The target, the DNA-binding transcriptional repressor MarR from the Bacteroidota/Chlorobiota group: MFSMKTSENIISDYFSNLEFTLKSYKKHLSSIFDKSSILITPDQWQVLDIIVNHKDIKYSEIAVISGKDIASVNRIIDLLNQKGYVSRQTDPNNRRRVILGVSNDGVKIHKRAGELINIESKKLLDGFKEKRIIKAGKDV

The starting design, a 78-residue minibinder: HRLAELKATKAALQDELAGTEAMVKFFQAVLELAAGVEDPPDDKERVKFARTMLSNFKLSKKQLNQIIGMVENQMAQV

Modelled complex:
């Protein structure tokens, strides 16, 4: 049935599968965030993470690092600001520049979400390992 | 000129393939560990996620090998 496809079909199919794979992972992370009452999405956490780790970062630099278009970055920052996690101020020395900051609540939610991602990564490999060790140790 | 560009493209695709192969191995290991557990009730969603990821990365691996083959065929024509 799938004997021969043009090279262009194969390439577009590859990128479609990458997109589906990433969406599946983000859905999984969203589920984990929801179970822990973390009310930001994985995409919103990604932007927050960039702001936390890059002082004096510009919107355009966030877009480059995150791989998101500038409109998406703007919408995410607006939402993070509405939630009280990110602040915006005009640079008094350059009125075309916006200075981004992270509130104490923003630092806390960033850390909590990051810890959940790390815990899930460990559970993907180590969680089943502990059950096997207990089962094997039964005879010891 | 054109051969050099094709060689660079192939090298980049091989890097992507290596990363994809690592993900296949990772999720294979996750599922092998899960198979050794008699009753993984809280891990049901995690196992389902791991199966989806493994299936997707195996498909990506197959697709990357096909794309690399196409680049190699173009290199042979130069």
């Amino acid at each position: 049935m799938f004997s021969m496809k043009t090279s262009e079909n194969i390439i577009s199919d590859y990128f479609s599968n990458l997109e589906f794979t990433l969406k599946s992972y983000k859905k999984h992370l969203s589920s984990i965030f929801d179970k822990s009452s973390i009310l930001i999405t994985p995409d919103q956490w990604q932007v927050l993470d960039i702001i936390v780790n890059h002082k004096d970062i510009k919107y355009s630099e966030i877009a480059v690092i995150s791989g998101k278009d500038i409109a998406s970055v703007n919408r995410i920052i607006d939402l993070l600001n509405q939630k009280g996690y990110v602040s915006r101020q005009t640079d008094p020395n350059n009125r075309r520049r916006v200075i981004l900051g992270v509130s104490n609540d923003g630092v806390k939610i960033h850390k909590r979400a990051g810890e959940l991602i790390n815990i899930e990564s460990k559970k993907l490999l180590d969680g089943f390992k502990e059950k096997r060790i207990i089962k094997a140790g039964k005879d010891v | 000129h054109r051969l050099a560009e094709l060689k660079a493209t192939k090298a980049a695709l091989q890097d992507e393939l290596a990363g994809t192969e690592a993900m296949v191995k990772f999720f294979q290991a996750v599922l092998e560990l899960a198979a050794g557990v008699e009753d993984p009730p809280d891990d049901k969603e995690r196992v389902k996620f791991a199966r989806t990821m493994l299936s997707n990365f195996k498909l990506s691996k197959k697709q990357l090998n096909q794309i690399i083959g196409m680049v190699e065929n173009q290199m042979a024509q130069v």

The site lay on the target's helices. One stretch ran from Ser7 to Lys35, presenting Tyr14, Asn17, Thr21 and His28. Another held a hydrophobic patch of Leu124, Leu125 and Phe128, bordered by charged residues. The binder's second helix ran along the first stretch, and both its helices reached the patch. Every structure and outcome here is a model's prediction, untested by experiment.

Each step mutated the parent, the best binder so far. Step 1, R46D+F49Y, was predicted to be neutral. The binder's Arg46 had formed a salt bridge with the target's Glu120 while sitting near the like-charged Lys123. Aspartate gave up both interactions but still packed against Leu124 and Phe128. The binder's Tyr49 kept the target's His28 and Leu124 but lost Tyr25. The trades may have cancelled out, and the parent stayed.

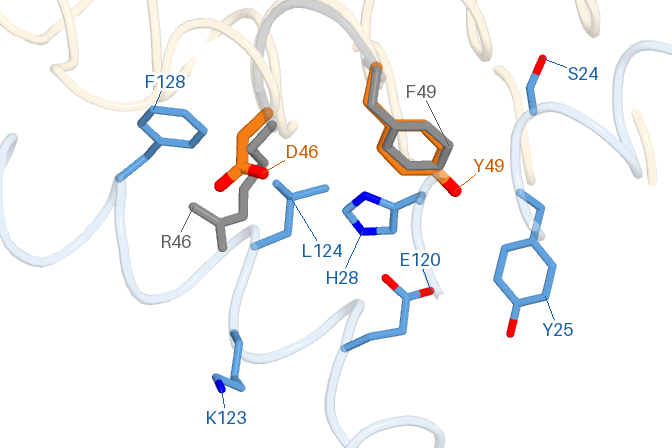
R46D+F49Y near the target's His28, Glu120 and Leu124, with old side chains in gray, new ones in orange and target residues in blue. Throughout, dashed lines are the polar contacts of just the one model drawn; some don't hold up in repeat predictions, and the text doesn't count them.

Step 2, A35D+R46D+F49Y+L59K, ranked better and became the parent. Positions 46 and 49 behaved as before, so the difference came with the other two mutations. In the binder's loop, Asp35 made a backbone hydrogen bond to the target's Arg132, where alanine had no steady contact, and the binder's Glu32 gained one too. Lys59 packed on the target's Asn17, as leucine had. Better anchoring around the loop is a plausible explanation.

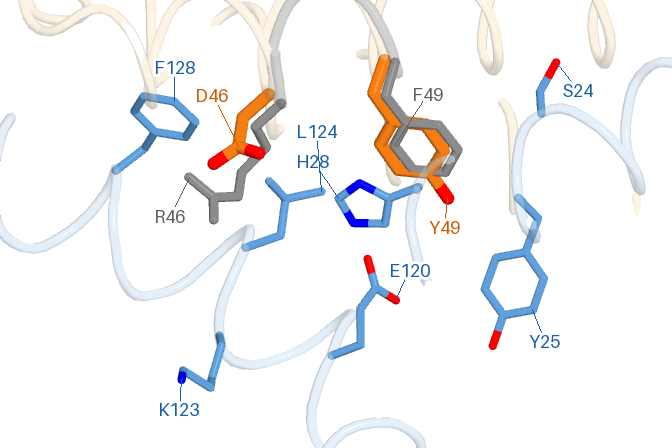
R46D and F49Y beside the target's Tyr25, His28, Leu124 and Phe128.

With M23Q+L33A in step 3, computed binding went down sharply. The binder's Leu33, in the first helix, had packed against the target's Leu125, Phe128 and Lys129 and made a backbone hydrogen bond to Arg132. Alanine held none of these, Gln23 only grazed the target's Leu124, and the binder shifted. This parent may have depended on the leucine's packing, though neither mutation was tried alone.

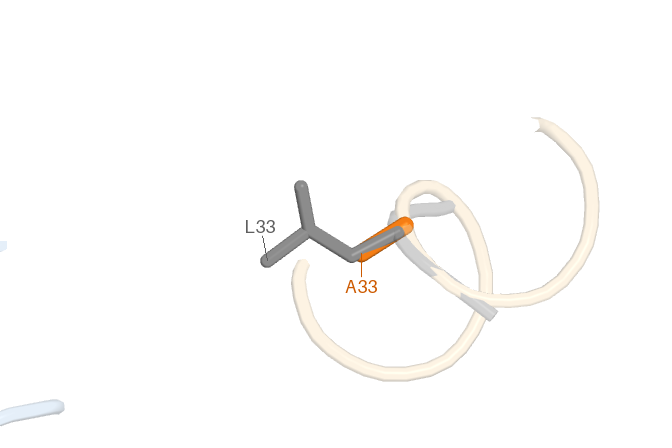
L33A, with the old binder laid onto the new pose and no target residue near enough to draw.

Step 4, E45K+F57M+L64K+I67G, was predicted to be severely damaging, leaving no reliable binding pose. Glu45 had lacked a steady contact in this parent, but the other three residues lined the second helix's interface: Phe57 on the target's Thr21, Leu64 on Tyr14, and Ile67 on Ile10, Ile11 and Tyr14. Putting a charge and a helix-weakening glycine into that hydrophobic row probably contributed.

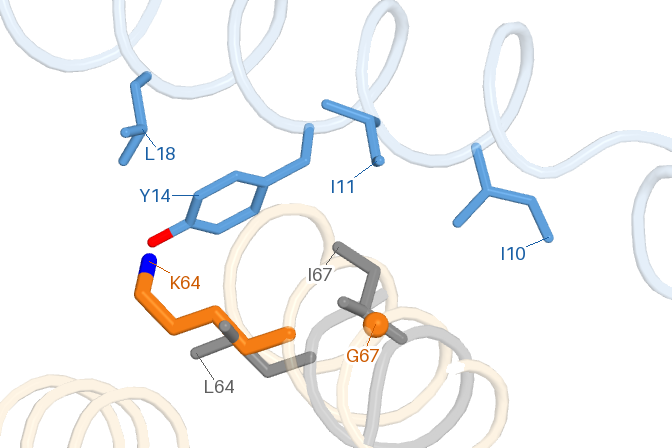
I67G and L64K near the target's Ile10, Ile11 and Tyr14, with the variant laid onto the earlier pose.

Step 5 restored two starting residues with D46R+Y49F and ranked worse. The binder's Arg46 regained its salt bridge to the target's Glu120, but returned to Lys123's side and lost Phe128. Phe49 traded the target's Leu124 for Tyr25, and the binder's Val30 lost Leu125 and Phe128. The aspartate and tyrosine pair, neutral at first, thus helped in this background, perhaps by seating the binder better on the hydrophobic patch.

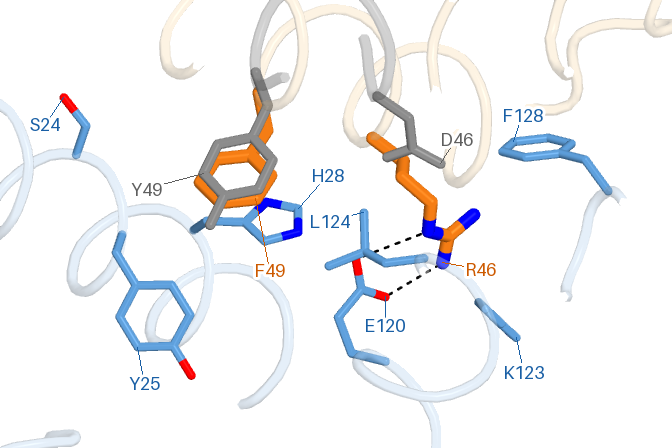
D46R and Y49F among the target's Tyr25, His28, Glu120 and Lys123.

M23Q+A29D, in step 6, was predicted to be beneficial and was carried forward. Both positions lie in the first helix. Residue 23 had no steady target contact before or after, and residue 29 only brushed the target's Leu125 either way. The contacts don't explain the gain, though it showed that Gln23 could belong to an improved design.

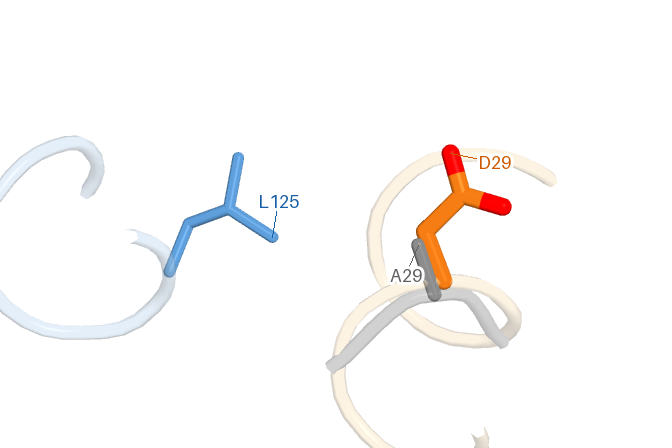
A29D next to the target's Leu125.

Step 7, A34Y+V37W, gave a much poorer predicted binder. Ala34, at the end of the first helix, had rested on the target's Phe128, and Val37, in the loop, on Arg132 and Lys135. Neither new aromatic residue found a steady contact. The pose moved, pulling the binder's Phe26 off the target's Leu125 and its Val30 off Leu124. This corner may have had no room for large rings.

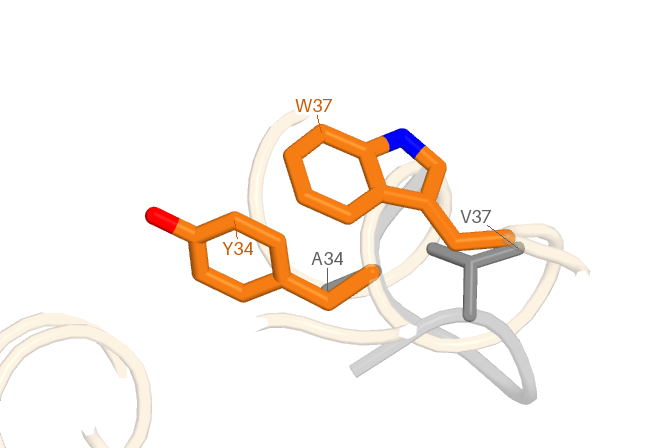
V37W and A34Y, with the old binder laid onto the new pose and no target residue close enough to show.

In step 8, E16R+L33Y+Y49M+Q63H ranked far worse, and the model could no longer place the binder confidently. Glu16 had only skimmed the target's Tyr14, whereas Gln63 packed against it. Leu33 had sat on the target's Leu125 and Lys129, and Tyr49 on His28 and Leu124. Adding a ring at 33 while removing one at 49 may have upset the fit on both helices, but no single cause could be separated.

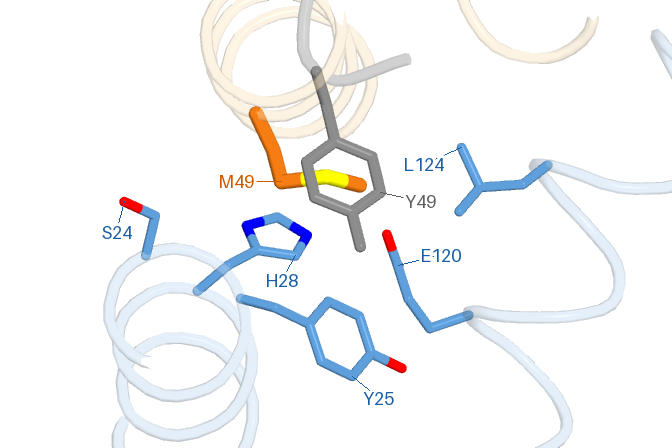
Y49M beside the target's Tyr25, His28 and Leu124.

Step 9, L33G+D43E+Y49F+M70I, was predicted to be strongly deleterious, again without a dependable pose. Glycine removed the side chain that had met the target's Leu125 and Lys129, and it tends to destabilize helices. Glutamate lengthened Asp43, which had packed on the target's Phe128 and formed a salt bridge with Lys131. Tyr49 lost its hydroxyl near the target's His28, and Met70, which had touched Ser7 and Ile10, became branched. The glycine is a reasonable but unproven suspect.

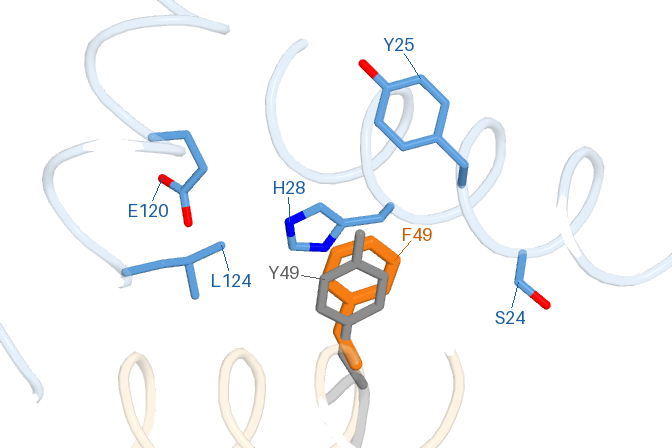
Y49F near the target's Ser24, His28 and Leu124.

Computed binding went up in step 10 with F27Y+P40E, which became the parent. Residue 27, in the first helix, lay at the fringe of the target's Leu124 both before and after. Residue 40, in the loop, was similarly marginal to the target's Lys131. A glutamate could suit that positively charged neighborhood, but no salt bridge appeared, and the contacts leave the improvement unexplained.

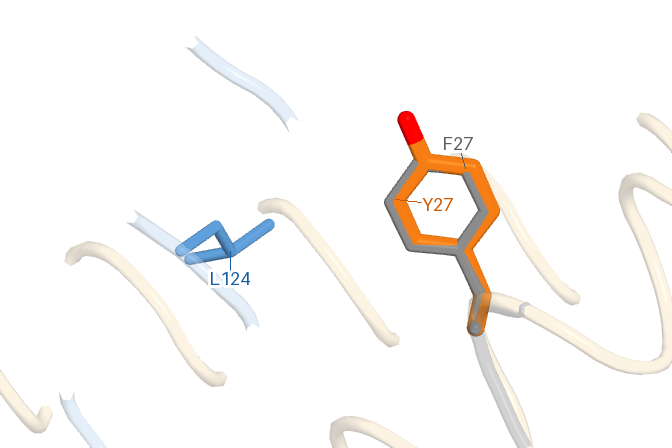
F27Y beside the target's Leu124.

Step 11, E40Q+Y49R, ranked much worse. The binder's Tyr49 had spanned the target's Tyr25, His28 and Leu124. Arginine packed and hydrogen-bonded with His28 but lost the other two, while residue 40 shed its charge and remained peripheral. A new hydrogen bond was apparently poor compensation for a ring bridging both stretches of the site, although E40Q may share responsibility.

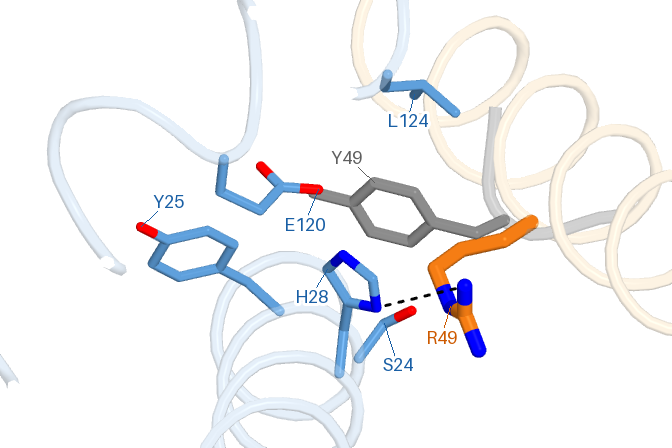
Y49R among the target's Tyr25, His28 and Leu124.

L33A+M70I was predicted to be tolerated in step 12, and the parent was retained. The binder's Ala33 lost the target's Leu125 and Lys129 but kept Phe128 and the backbone hydrogen bond to Arg132. Ile70 held the target's Ser7 and let go of Ile10. Unlike in step 3, alanine stayed in contact, so the mutations adopted since may have made the leucine less necessary.

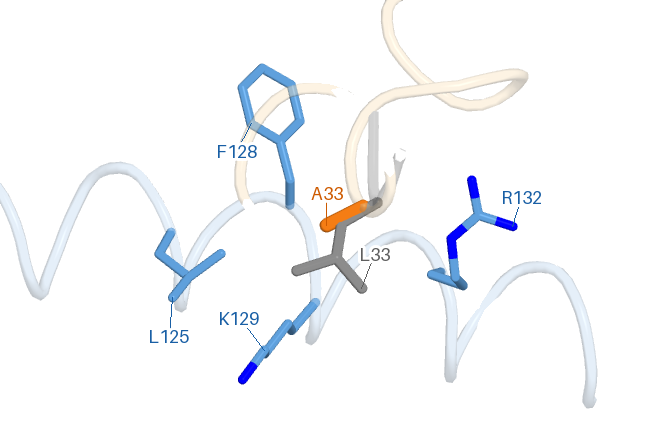
L33A facing the target's Leu125, Phe128, Lys129 and Arg132.

Step 13, L33E+Y49N, was predicted to be highly damaging and yielded no trustworthy pose. Glutamate put a charge where the binder's Leu33 had covered the target's Leu125 and Phe128. Asparagine replaced the ring spanning the target's Tyr25, His28 and Leu124 with a short polar side chain. Both are poor matches for nonpolar surface, and either could account for the loss.

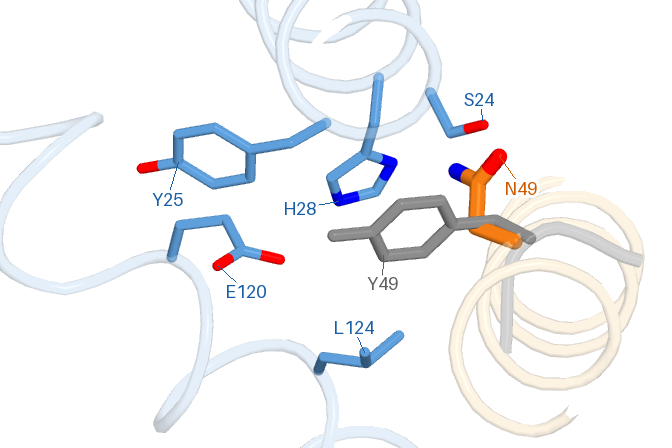
Y49N near the target's Tyr25, His28 and Leu124, with the variant laid onto the earlier pose.

D29M+V30F+N56T+L64I made step 14 a far poorer predicted binder, with no convincing placement on the target. Asp29 had been marginal, but Val30 had nestled against the target's Leu124, Leu125 and Phe128, where phenylalanine may be too big. In the second helix, Asn56 had packed on the target's Phe20 and Thr21 with a backbone hydrogen bond to Asn17, and Leu64 had met Tyr14. Threonine and isoleucine branch close to the backbone and could have disturbed those fits.

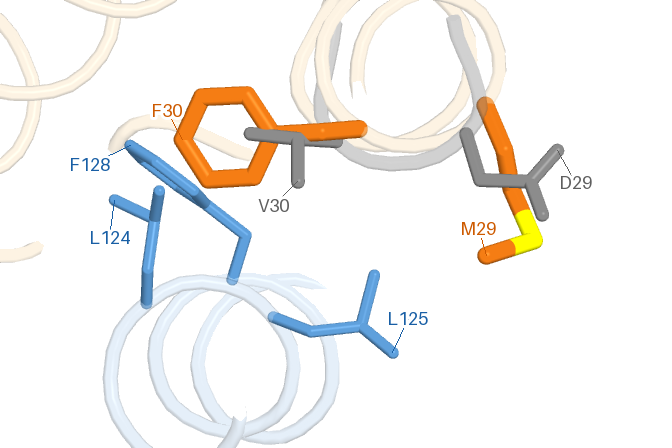
V30F and D29M by the target's Leu124, Leu125 and Phe128, with the variant laid onto the earlier pose.

Step 15, E45A+K59E+Q66E+M70I, ranked about level with the parent and was not kept. Along the second helix, Ala45 gave up a salt bridge to the target's Lys35, and residue 59 still packed on Asn17 despite its reversed charge. Glu66 moved into fuller contact with the target's Ile10 as residue 70 lost it. These positions seemed forgiving, although gains and losses could have offset each other.

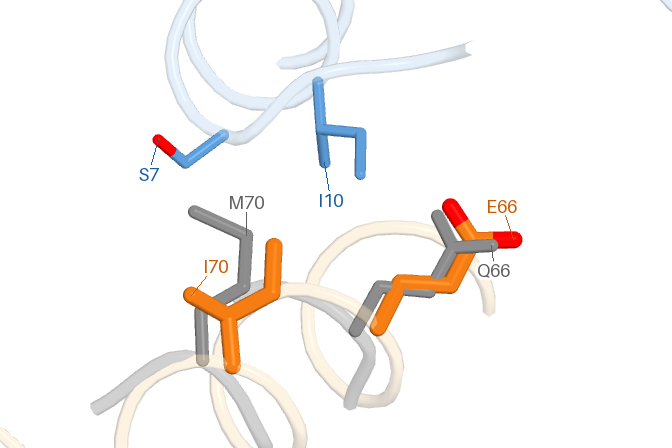
M70I and Q66E beside the target's Ser7 and Ile10.

In step 16, F26L+D46K+T52I+M70I was predicted to be neutral, leaving the parent in place. The binder's Leu26 met the target's Ser121 and Leu125 just as phenylalanine had, and Lys46 preserved the aspartate's packing on Leu124 and Phe128. Ile52 stayed peripheral, and Ile70 again touched only the target's Ser7. Since a positive residue was accommodated at 46, repulsion from the target's Lys123 is unlikely to be the whole explanation for step 5.

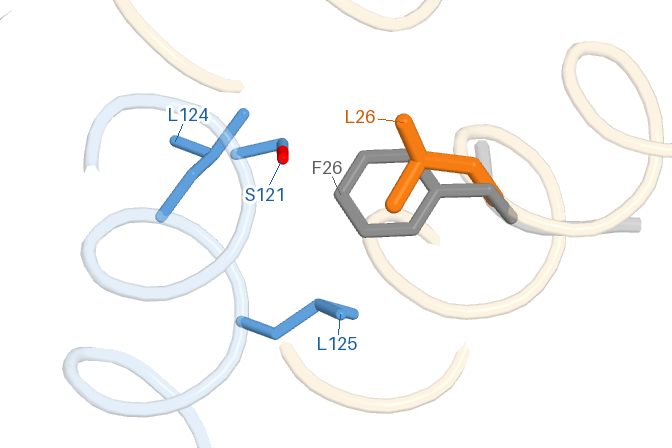
F26L against the target's Ser121, Leu124 and Leu125.

Computed binding went down steeply with step 17, D42M+E45W+V47I+Q66V. The binder's Asp42 and Glu45 had both formed salt bridges with the target's Lys35. Met42 made no steady contact, while Trp45 settled on the target's Lys27 and Ser31. Ile47 lost a faint touch on the target's Phe128, and Val66 packed on Ile10. Elsewhere, the binder's Asp35 lost its bond to the target's Arg132, and its Tyr49 left Leu124. Removing Glu45 had been tolerated in step 15, so losing both acids, or adding tryptophan's bulk, may have been the problem.

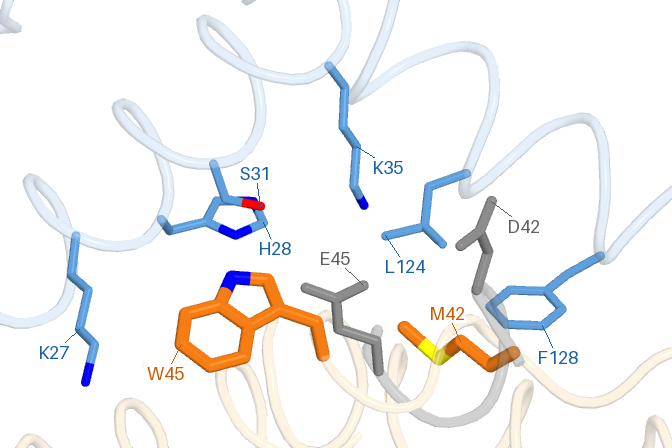
E45W and D42M near the target's Lys27, Ser31 and Lys35.

Step 18, T9I+L33A, left computed binding about unchanged and was not adopted. Residue 9, early in the first helix, had no steady target contact in either form. The binder's Ala33 lost the target's Leu125 but retained Phe128, Lys129 and the hydrogen bond to Arg132, which used the binder's backbone and so needed no long side chain.

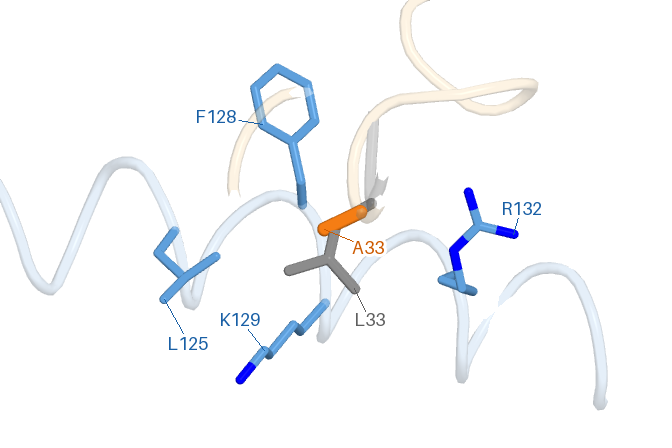
L33A beside the target's Leu125, Phe128 and Lys129.

Step 19, H1S+L33A, was predicted to be tolerated, and the parent stood. The binder's first residue made no steady contact before or after. Ala33 gave up the target's Leu125 and Lys129 while holding Phe128 and Arg132, again suggesting that a small nonpolar residue sufficed in this background.

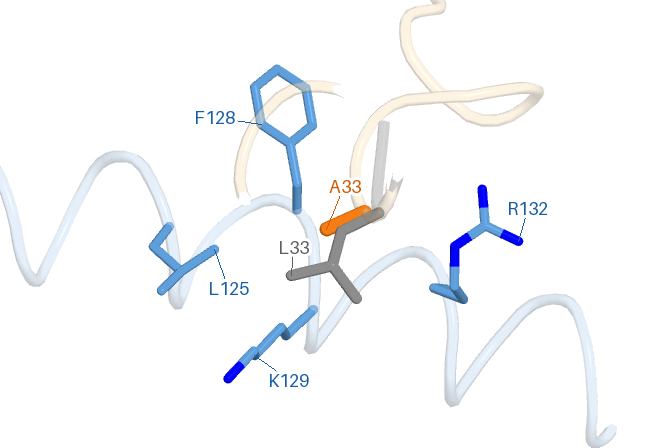
L33A near the target's Phe128, Lys129 and Arg132.

The best design came from step 10 and carried M23Q+F27Y+A29D+A35D+P40E+R46D+F49Y+L59K. It ranked far better than the start and had a confidently predicted interface.

Its sequence: HRLAELKATKAALQDELAGTEAQVKFYQDVLELADGVEDEPDDKEDVKYARTMLSNFKKSKKQLNQIIGMVENQMAQV

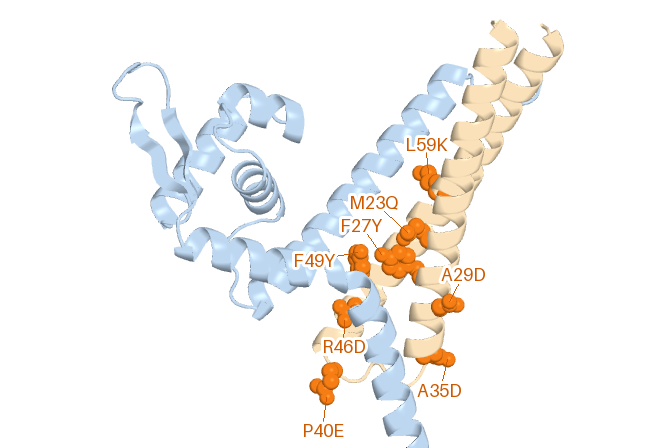
The final complex, with the target in pale blue, the binder in pale orange and side chains that differ from the start as orange spheres.

The predictions favor a binder that covers the target's Leu124, Leu125 and Phe128 with closely fitting nonpolar side chains: phenylalanine or leucine at binder position 26, valine at 30, leucine at 33 (or alanine, in the best background) and alanine at 34. They favor an aromatic residue at 49, preferably tyrosine paired with Asp46, to bridge the target's His28 and Leu124. Further along the second helix, the binder's Met53 and Phe57 covered the target's Thr21, its Leu64 and Ile67 covered Tyr14, and its Asn56 and Ser60 hydrogen-bonded to Asn17.

Around that core, the predictions favor acidic binder residues facing the target's lysines, with Asp42 toward Lys35 and Asp43 toward Lys131, and a backbone at positions 32, 33 and 35 that can reach the target's Arg132. Binder positions 46 and 59 accepted either charge. The things to avoid, inferred from mutations made in combination, are bulky rings at 30, 33, 34, 37 and 45, glycine or charge in the hydrophobic contacts at 33, 64 and 67, a nonaromatic residue at 49, and removal of both acids facing the target's Lys35.